User: The target is a bacterial integron cassette protein.

Target sequence: MNSKKPGASISPVEVVQIFGDGLQIRTHQGEFFLSYDDFPWFLDAPVGALRNVEEPAPGHFHWPELDVDLTDEMLAHPERFPLKSRL

Starting minibinder sequence: NPLSFEELLARFKETKFAQLLKRHGIDAKTFFRLYIQMRRMGLKPDEIAAHILRMYLSYGEISEEEFEELLESYEEDEEEIMELVIAALAQ

Computed backbone of the complex, before any changes:
């Protein structure tokens, strides 16, 4: 089993596109569409704030201007988490 | 007179759990922030540490043995960590 450390080979998270109903991001795991219905913190956020995303640990994504933190499991399986408890 | 995030983080870093995180290459500030955010989202406290540590395990940042060691250490410090997190949420 290859025990490769994520982040040793840069594959930076990025916002690919912003739509009227959500944002598309690319991570090491693939591309995900984050609808504002499932991820309400992003609704009405400035475009620059949405694009400013970091990966402080593998599979942990942070939007510093929005104070939002998500994991790769939350991106892939938002139904498993109480994400809609805000707003 | 409430403690700032940085003061709470400093206290978290003094726990045996946070020191063990550092030994295994996990940044204590990053862990503490994610924990607080998951509490803010409404995740149950008894599930948060395991969820975060499973993330590190799944990405190969820690081994299965290190996962078990860290989870056990978390449980020993859980009461203190939860007090710090509750204080952070009150900010």
């Amino acid at each position: 089993m290859n025990s490769k450390k994520p982040g040793a080979s840069i594959s930076p998270v990025e916002v690919v596109q912003i739509f009227g109903d959500g944002l598309q991001i690319r991570t090491h795991q693939g591309e995900f569409f984050l609808s504002y219905d499932d991820f309400p913190w992003f609704l009405d956020a400035p475009v620059g704030a949405l694009r400013n995303v970091e990966e402080p640990a593998p599979g942990h994504f942070h939007w510093p201007e929005l104070d939002v933190d998500l994991t790769d499991e939350m991106l892939a399986h938002p139904e498993r988490f109480p994400l809609k408890s805000r707003l | 007179n409430p403690l700032s995030f940085e003061e709470l983080l400093a206290r978290f870093k003094e726990t045996k759990f946070a020191q063990l995180l550092k030994r295994h290459g996990i940044d204590a500030k990053t862990f503490f922030r994610l924990y607080i955010q998951m509490r803010r989202m409404g995740l149950k406290p008894d599930e948060i540490a395991a969820h975060i540590l499973r993330m590190y395990l799944s990405y190969g940042e820690i081994s299965e043995e290190e996962f078990e060691e860290l989870l056990e250490s978390y449980e020993e410090d859980e009461e203190e960590i939860m007090e710090l997190v509750i204080a952070a949420l009150a900010q």

Reply: Every structure here is predicted, and every verdict on binding is computed from those structures rather than measured.

User: Suppose someone swaps L34N+Y59K into the binder. Is that an upgrade for binding?

Reply: No, it is a large predicted downgrade. In the starting design, our template, L34 on helix 3 rests against the target's H60 and T71. Y59 on helix 4 lies over the target's P58, G59 and D72 and hydrogen-bonds to Q29 and D72. The mutant cannot be placed reliably on the target, so its contacts are unknown. Losing hydrophobic surface may be the cause, but the two substitutions cannot be judged separately.

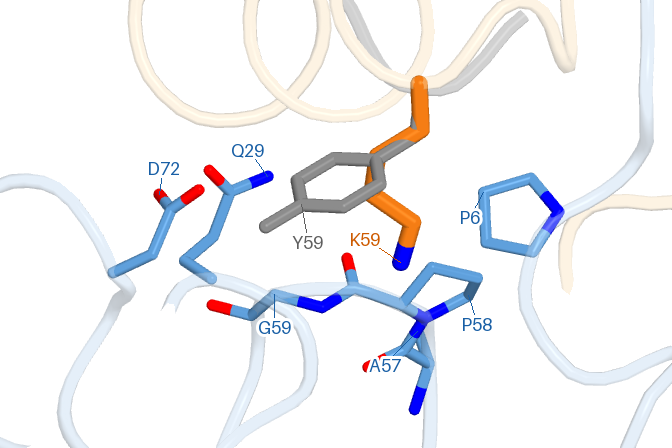
Y59K laid onto the template's pose, with the old side chain in gray, the new one in orange, and target residues including Q29, P58 and D72 in blue. The close-ups each come from a single predicted structure, whose polar contacts are dashed; the discussion ignores those that don't recur across predictions.

User: What does R33E do to the strength of the complex?

Reply: It is predicted to weaken it greatly. The binder's R33, on helix 3, forms a salt bridge with the target's D67, whereas the mutant finds no convincing binding arrangement. Glutamate reverses the charge beside that aspartate, probably turning attraction into repulsion.

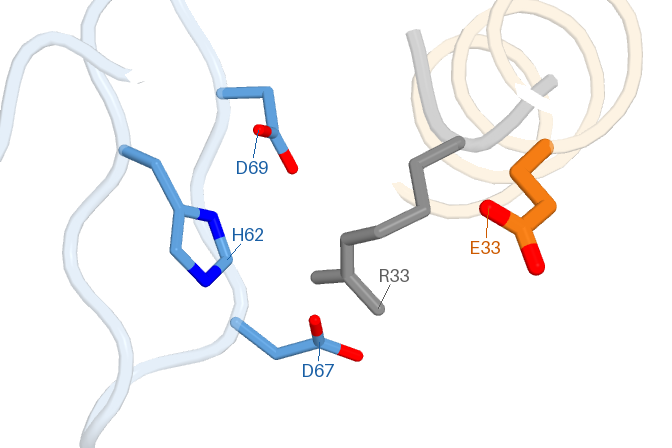
R33E beside the target's H62, D67 and D69.

User: Does L34H+Y59K leave binding intact?

Reply: No, it severely impairs predicted binding. A polar ring replaces the leucine against the target's H60 and T71, and lysine again replaces the tyrosine that covers the target's P58 and G59. The modelled complex is too uncertain to show new contacts. Both double mutants share Y59K, but neither reveals how much of the damage it does alone.

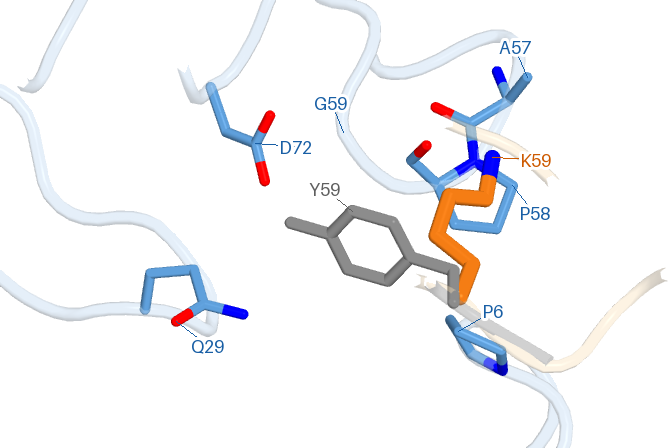
Y59K from L34H+Y59K, laid onto the template's pose near the target's Q29, P58, G59 and D72.

User: Does Y59G reduce the binder's affinity for the target?

Reply: Yes, it reduces the predicted affinity. Glycine has no side chain to replace the tyrosine's packing or its hydrogen bonds to the target's Q29 and D72, and it makes no lasting contact. The binder also shifts: its T30 moves from the target's P56 to H60, and its M41 loses a backbone hydrogen bond to the target's S85. This suggests that the tyrosine helps hold the whole binder in position.

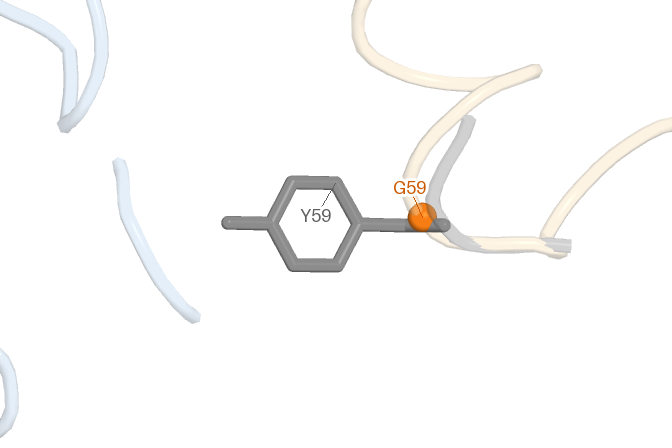
Y59G, with the template laid onto the mutant's pose and no target residue near enough to draw.

User: Suppose T30P goes in. Would that be an upgrade?

Reply: Yes, a predicted upgrade, and this mutant becomes the template. Proline sits on helix 3 against the target's P56, just as threonine does. Elsewhere, the binder's L34 gains contact with the target's D69, while hydrogen bonds from the binder's Q37 and M41 to the target's D67 backbone and S85, respectively, disappear. A compact, rigid ring may suit this spot, though the contacts do not clearly explain the gain.

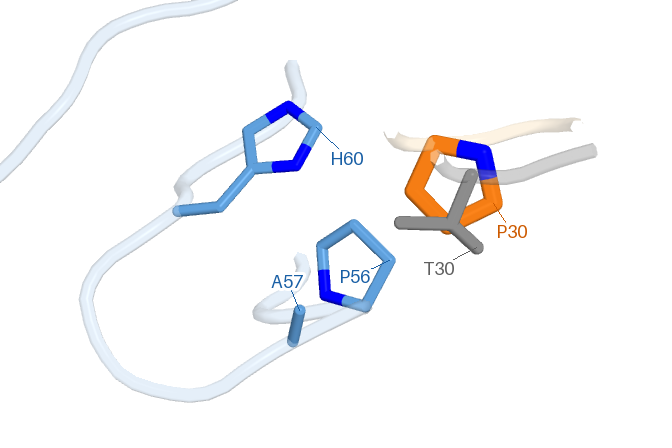
T30P beside the target's P56, A57 and H60.

User: What does R33K do to the strength of the complex?

Reply: Nothing notable in the prediction, so the template keeps arginine. In this template R33 leans on the target's H62. Lysine keeps that contact and forms a salt bridge with the target's D67, while the binder's E61 leaves the target's P58. Taken with R33E, this suggests that charge matters more here than the exact shape of the side chain.

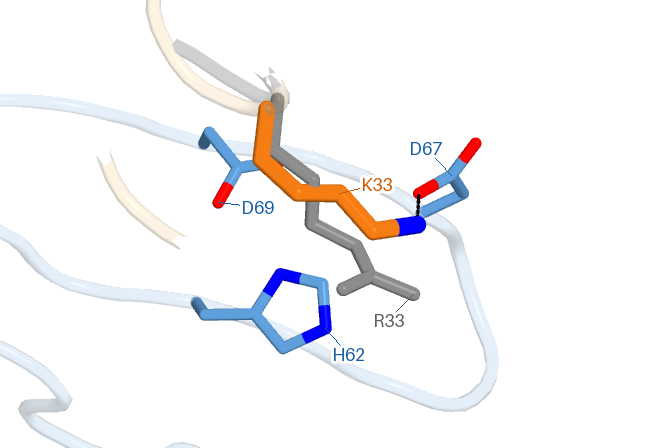
R33K near the target's H62, D67 and D69.

User: Does M55P+S58E leave binding intact?

Reply: No, it impairs modelled binding. Both positions lie on the binder's helix 4. M55 rests on the target's H60 and T71, whereas proline only grazes the target's P58. Neither serine nor glutamate at binder position 58 makes a lasting contact, and the neighbouring Y59 loses the target's G59. Proline has less reach than methionine and can distort a helix, which makes it the likelier cause, though its effect is not isolated.

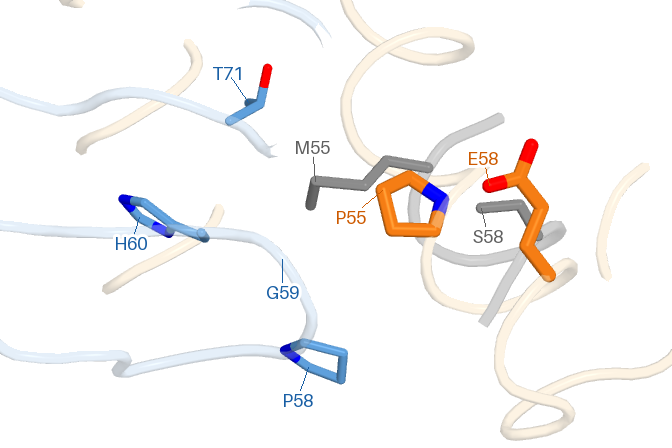
M55P+S58E with the target's P58, G59, H60 and T71.

User: Does Y59R lower the binder's affinity?

Reply: Yes, it is expected to lower it. Arginine still lies along the target's P58 and G59, and it replaces the tyrosine's hydrogen bond to the target's D72 with a salt bridge. That charge pairing apparently does not make up for the ring. As glycine also falls short, the site probably prefers a flat, fairly rigid aromatic surface.

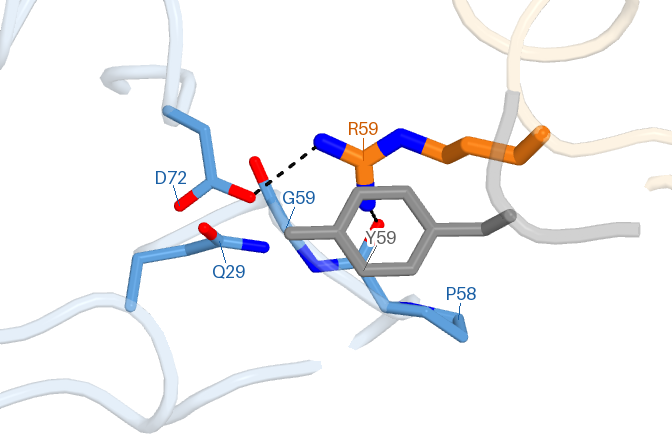
Y59R among the target's Q29, P58, G59 and D72.

User: Suppose someone swaps in S73E. Is that an upgrade for binding?

Reply: No, the prediction is more of a wash, and serine stays. Position 73 is on the binder's helix 5, where neither side chain keeps in contact with the target. The added charge presumably has no partner there to attract or repel.

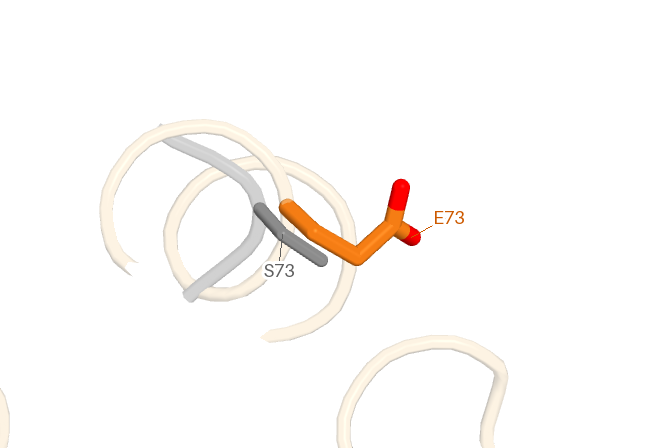
S73E, with no target residue close enough to draw.

User: What does P30K do to the strength of the complex?

Reply: It sharply weakens the modelled complex. Lysine keeps the proline's contact with the target's P56 and even adds a hydrogen bond to that residue's backbone. However, the binder's Y56 and E61 lose their contacts with the target's A57 and P58. A long, charged side chain may fit this loop less well than compact threonine or proline, although the contacts hardly account for so large a drop.

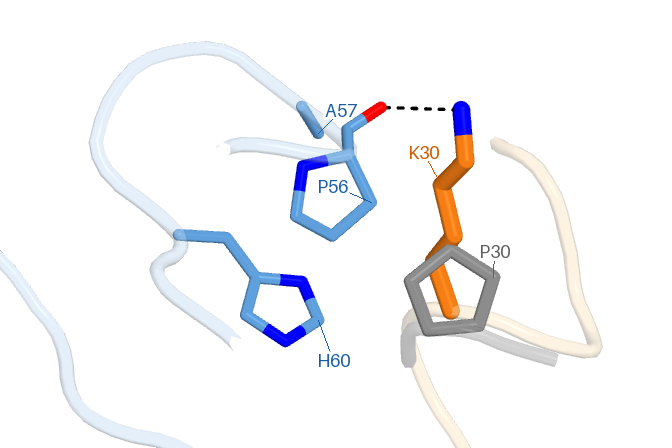
P30K next to the target's P56, A57 and H60.

User: Does binding stay intact with L34F+L43M?

Reply: No, predicted binding is badly impaired. The template's L34 nestles among the target's H60, D69 and T71, and its loop residue L43 touches the target's F81 and P82. The mutant has no dependable placement to compare with this. Phenylalanine may be too bulky for the space that L34 fills, but L43M could also contribute.

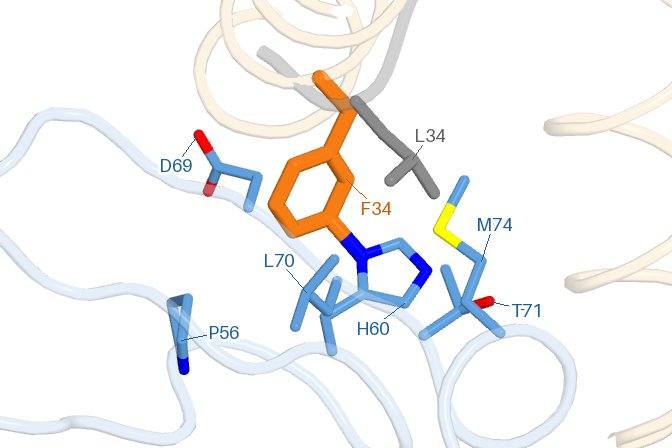
L34F with target residues including H60, D69, T71 and M74.

User: Does Q37F reduce the binder's affinity for the target?

Reply: No, it raises the predicted affinity, and Q37F joins T30P in the template. On helix 3, glutamine touches the target's D69 and hydrogen-bonds to its backbone. Phenylalanine gives up that bond but spreads across the target's W41 and the strand residues D67, V68 and D69. Despite the aspartates, this patch seems to offer nonpolar surface that is worth more to cover than the hydrogen bond is to keep.

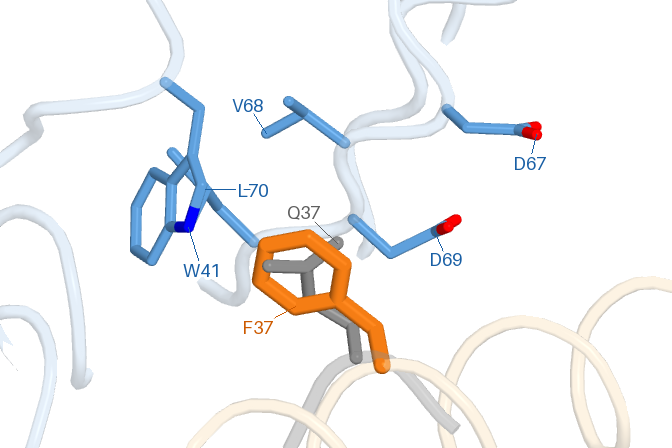
Q37F beside the target's W41, D67, V68 and D69.

User: Suppose L34T goes in. Would binding get an upgrade?

Reply: No, it is a steep computed downgrade. Threonine touches and hydrogen-bonds to the target's H60, but lacks the leucine's contacts with the target's D69 and T71. The binder's Y59 also loses its hydrogen bond to the target's Q29. The shorter, polar side chain probably leaves the site underfilled.

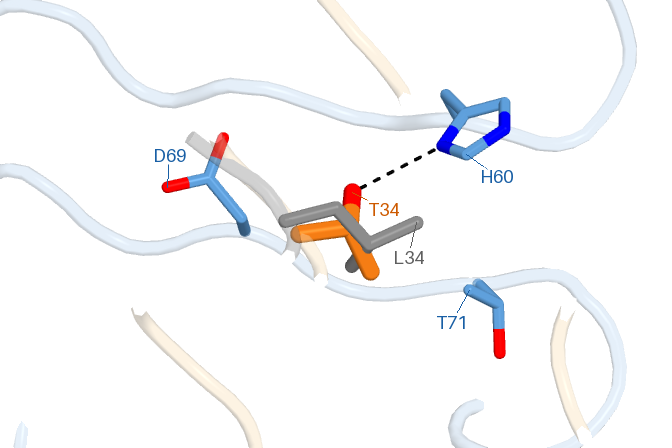
L34T near the target's H60, D69 and T71.

User: What does L43Y+M55L do to the strength of the complex?

Reply: It is predicted to strengthen it, and both substitutions enter the template. In the binder's loop, L43 simply rests on the target's F81 and P82. Tyrosine hydrogen-bonds to the backbone of both and lies against the target's F81 and K84. On helix 4, L55 keeps the methionine's contact with the target's T71 and trades H60 for G59.

The binder's H51 also gains a hydrogen bond to the target's T71, and its M41 leaves the target's M74 while forming a backbone hydrogen bond with K84. A ring tipped with a hydroxyl plausibly suits a target loop offering both an aromatic side chain and accessible backbone, but neither substitution can take the credit alone.

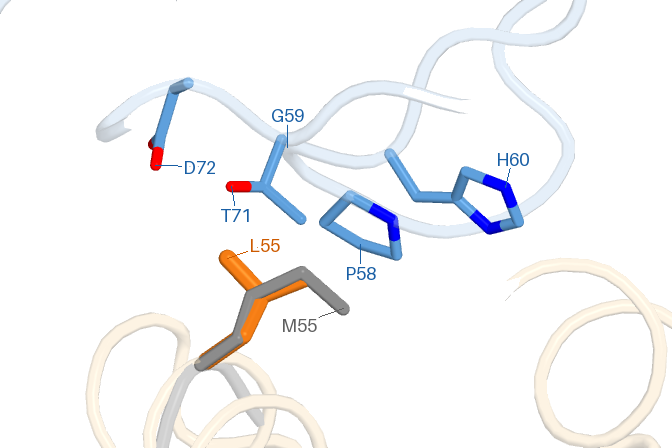
M55L with target residues including G59, H60 and T71.

User: Does F37M leave binding intact?

Reply: No, it impairs predicted binding. Methionine still reaches the target's W41, V68 and D69, but not D67. The binder's M41 and Y43 also lose hydrogen bonds to the target's backbone at K84 and F81, respectively. Since phenylalanine outdoes both glutamine and methionine, its broad ring seems to provide something that hydrophobicity alone does not.

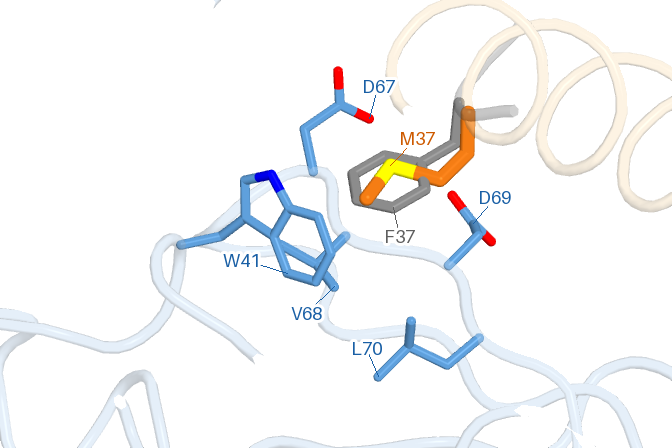
F37M beside the target's W41, D67, V68 and D69.

User: Does L34A reduce the binder's affinity?

Reply: Yes, the computed affinity falls a long way. Of the leucine's target partners, H60, D69 and T71, alanine keeps only H60. The binder shifts, and its F37 slides off the target's W41, D67 and V68 toward L70 and T71. Leucine's size and shape may therefore both fill its own site and keep the neighbouring ring seated.

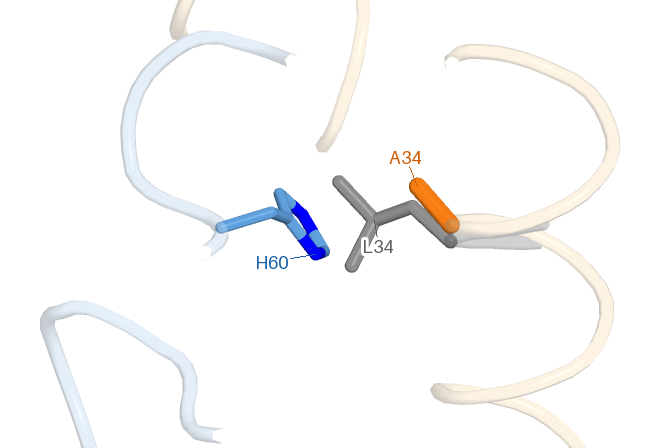
L34A near the target's H60, with the template laid onto the mutant's pose.

User: Suppose someone swaps in E61Q. Is that an upgrade?

Reply: No, predicted binding is about the same, so glutamate stays. This binder loop residue touches the target's P58 with either side chain. The two are similar in shape, and the charge appears to matter little against a proline.

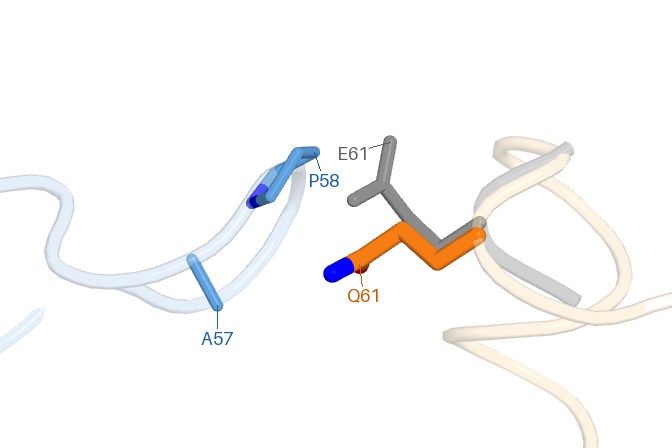
E61Q next to the target's A57 and P58.

User: Which design comes out best, and what does this target want from a binder?

Reply: The best carries T30P+Q37F+L43Y+M55L. It is predicted to bind far better than the starting design, and its interface is modelled with confidence.

Its sequence: NPLSFEELLARFKETKFAQLLKRHGIDAKPFFRLYIFMRRMGYKPDEIAAHILRLYLSYGEISEEEFEELLESYEEDEEEIMELVIAALAQ

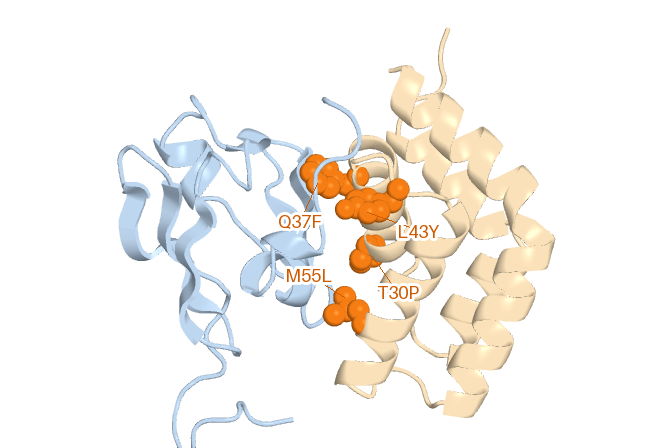
The whole final complex, with the target in pale blue, the binder in pale orange, and the side chains of T30P+Q37F+L43Y+M55L as orange spheres.

The predictions favor close, largely nonpolar packing along the binder's helix 3. That means a compact proline at 30 against the target's P56, leucine at 34 among the target's H60, D69 and T71, and an aromatic ring at 37 over the target's W41 and the strand from D67 to D69. Beside them, binder position 33 does best with a positive charge, arginine or lysine, near the target's D67.

On the flanks, they favor tyrosine at binder position 59, which covers the target's P58 and G59 while hydrogen-bonding to Q29 and D72. They also favor the binder's Y43 and L55, taken as a pair, against the target's F81 loop and T71.

They disfavor a negative charge at binder position 33, lysine at 30, a small side chain at 34, and loss of the ring at 37 or 59. Mutants carrying asparagine, histidine or phenylalanine at 34, or proline at 55, also fare poorly, though each comes with a second substitution. S73E and E61Q make little difference. As Y59R, P30K and L34T suggest, a new salt bridge or hydrogen bond need not improve predicted binding when it costs a side chain that already fits.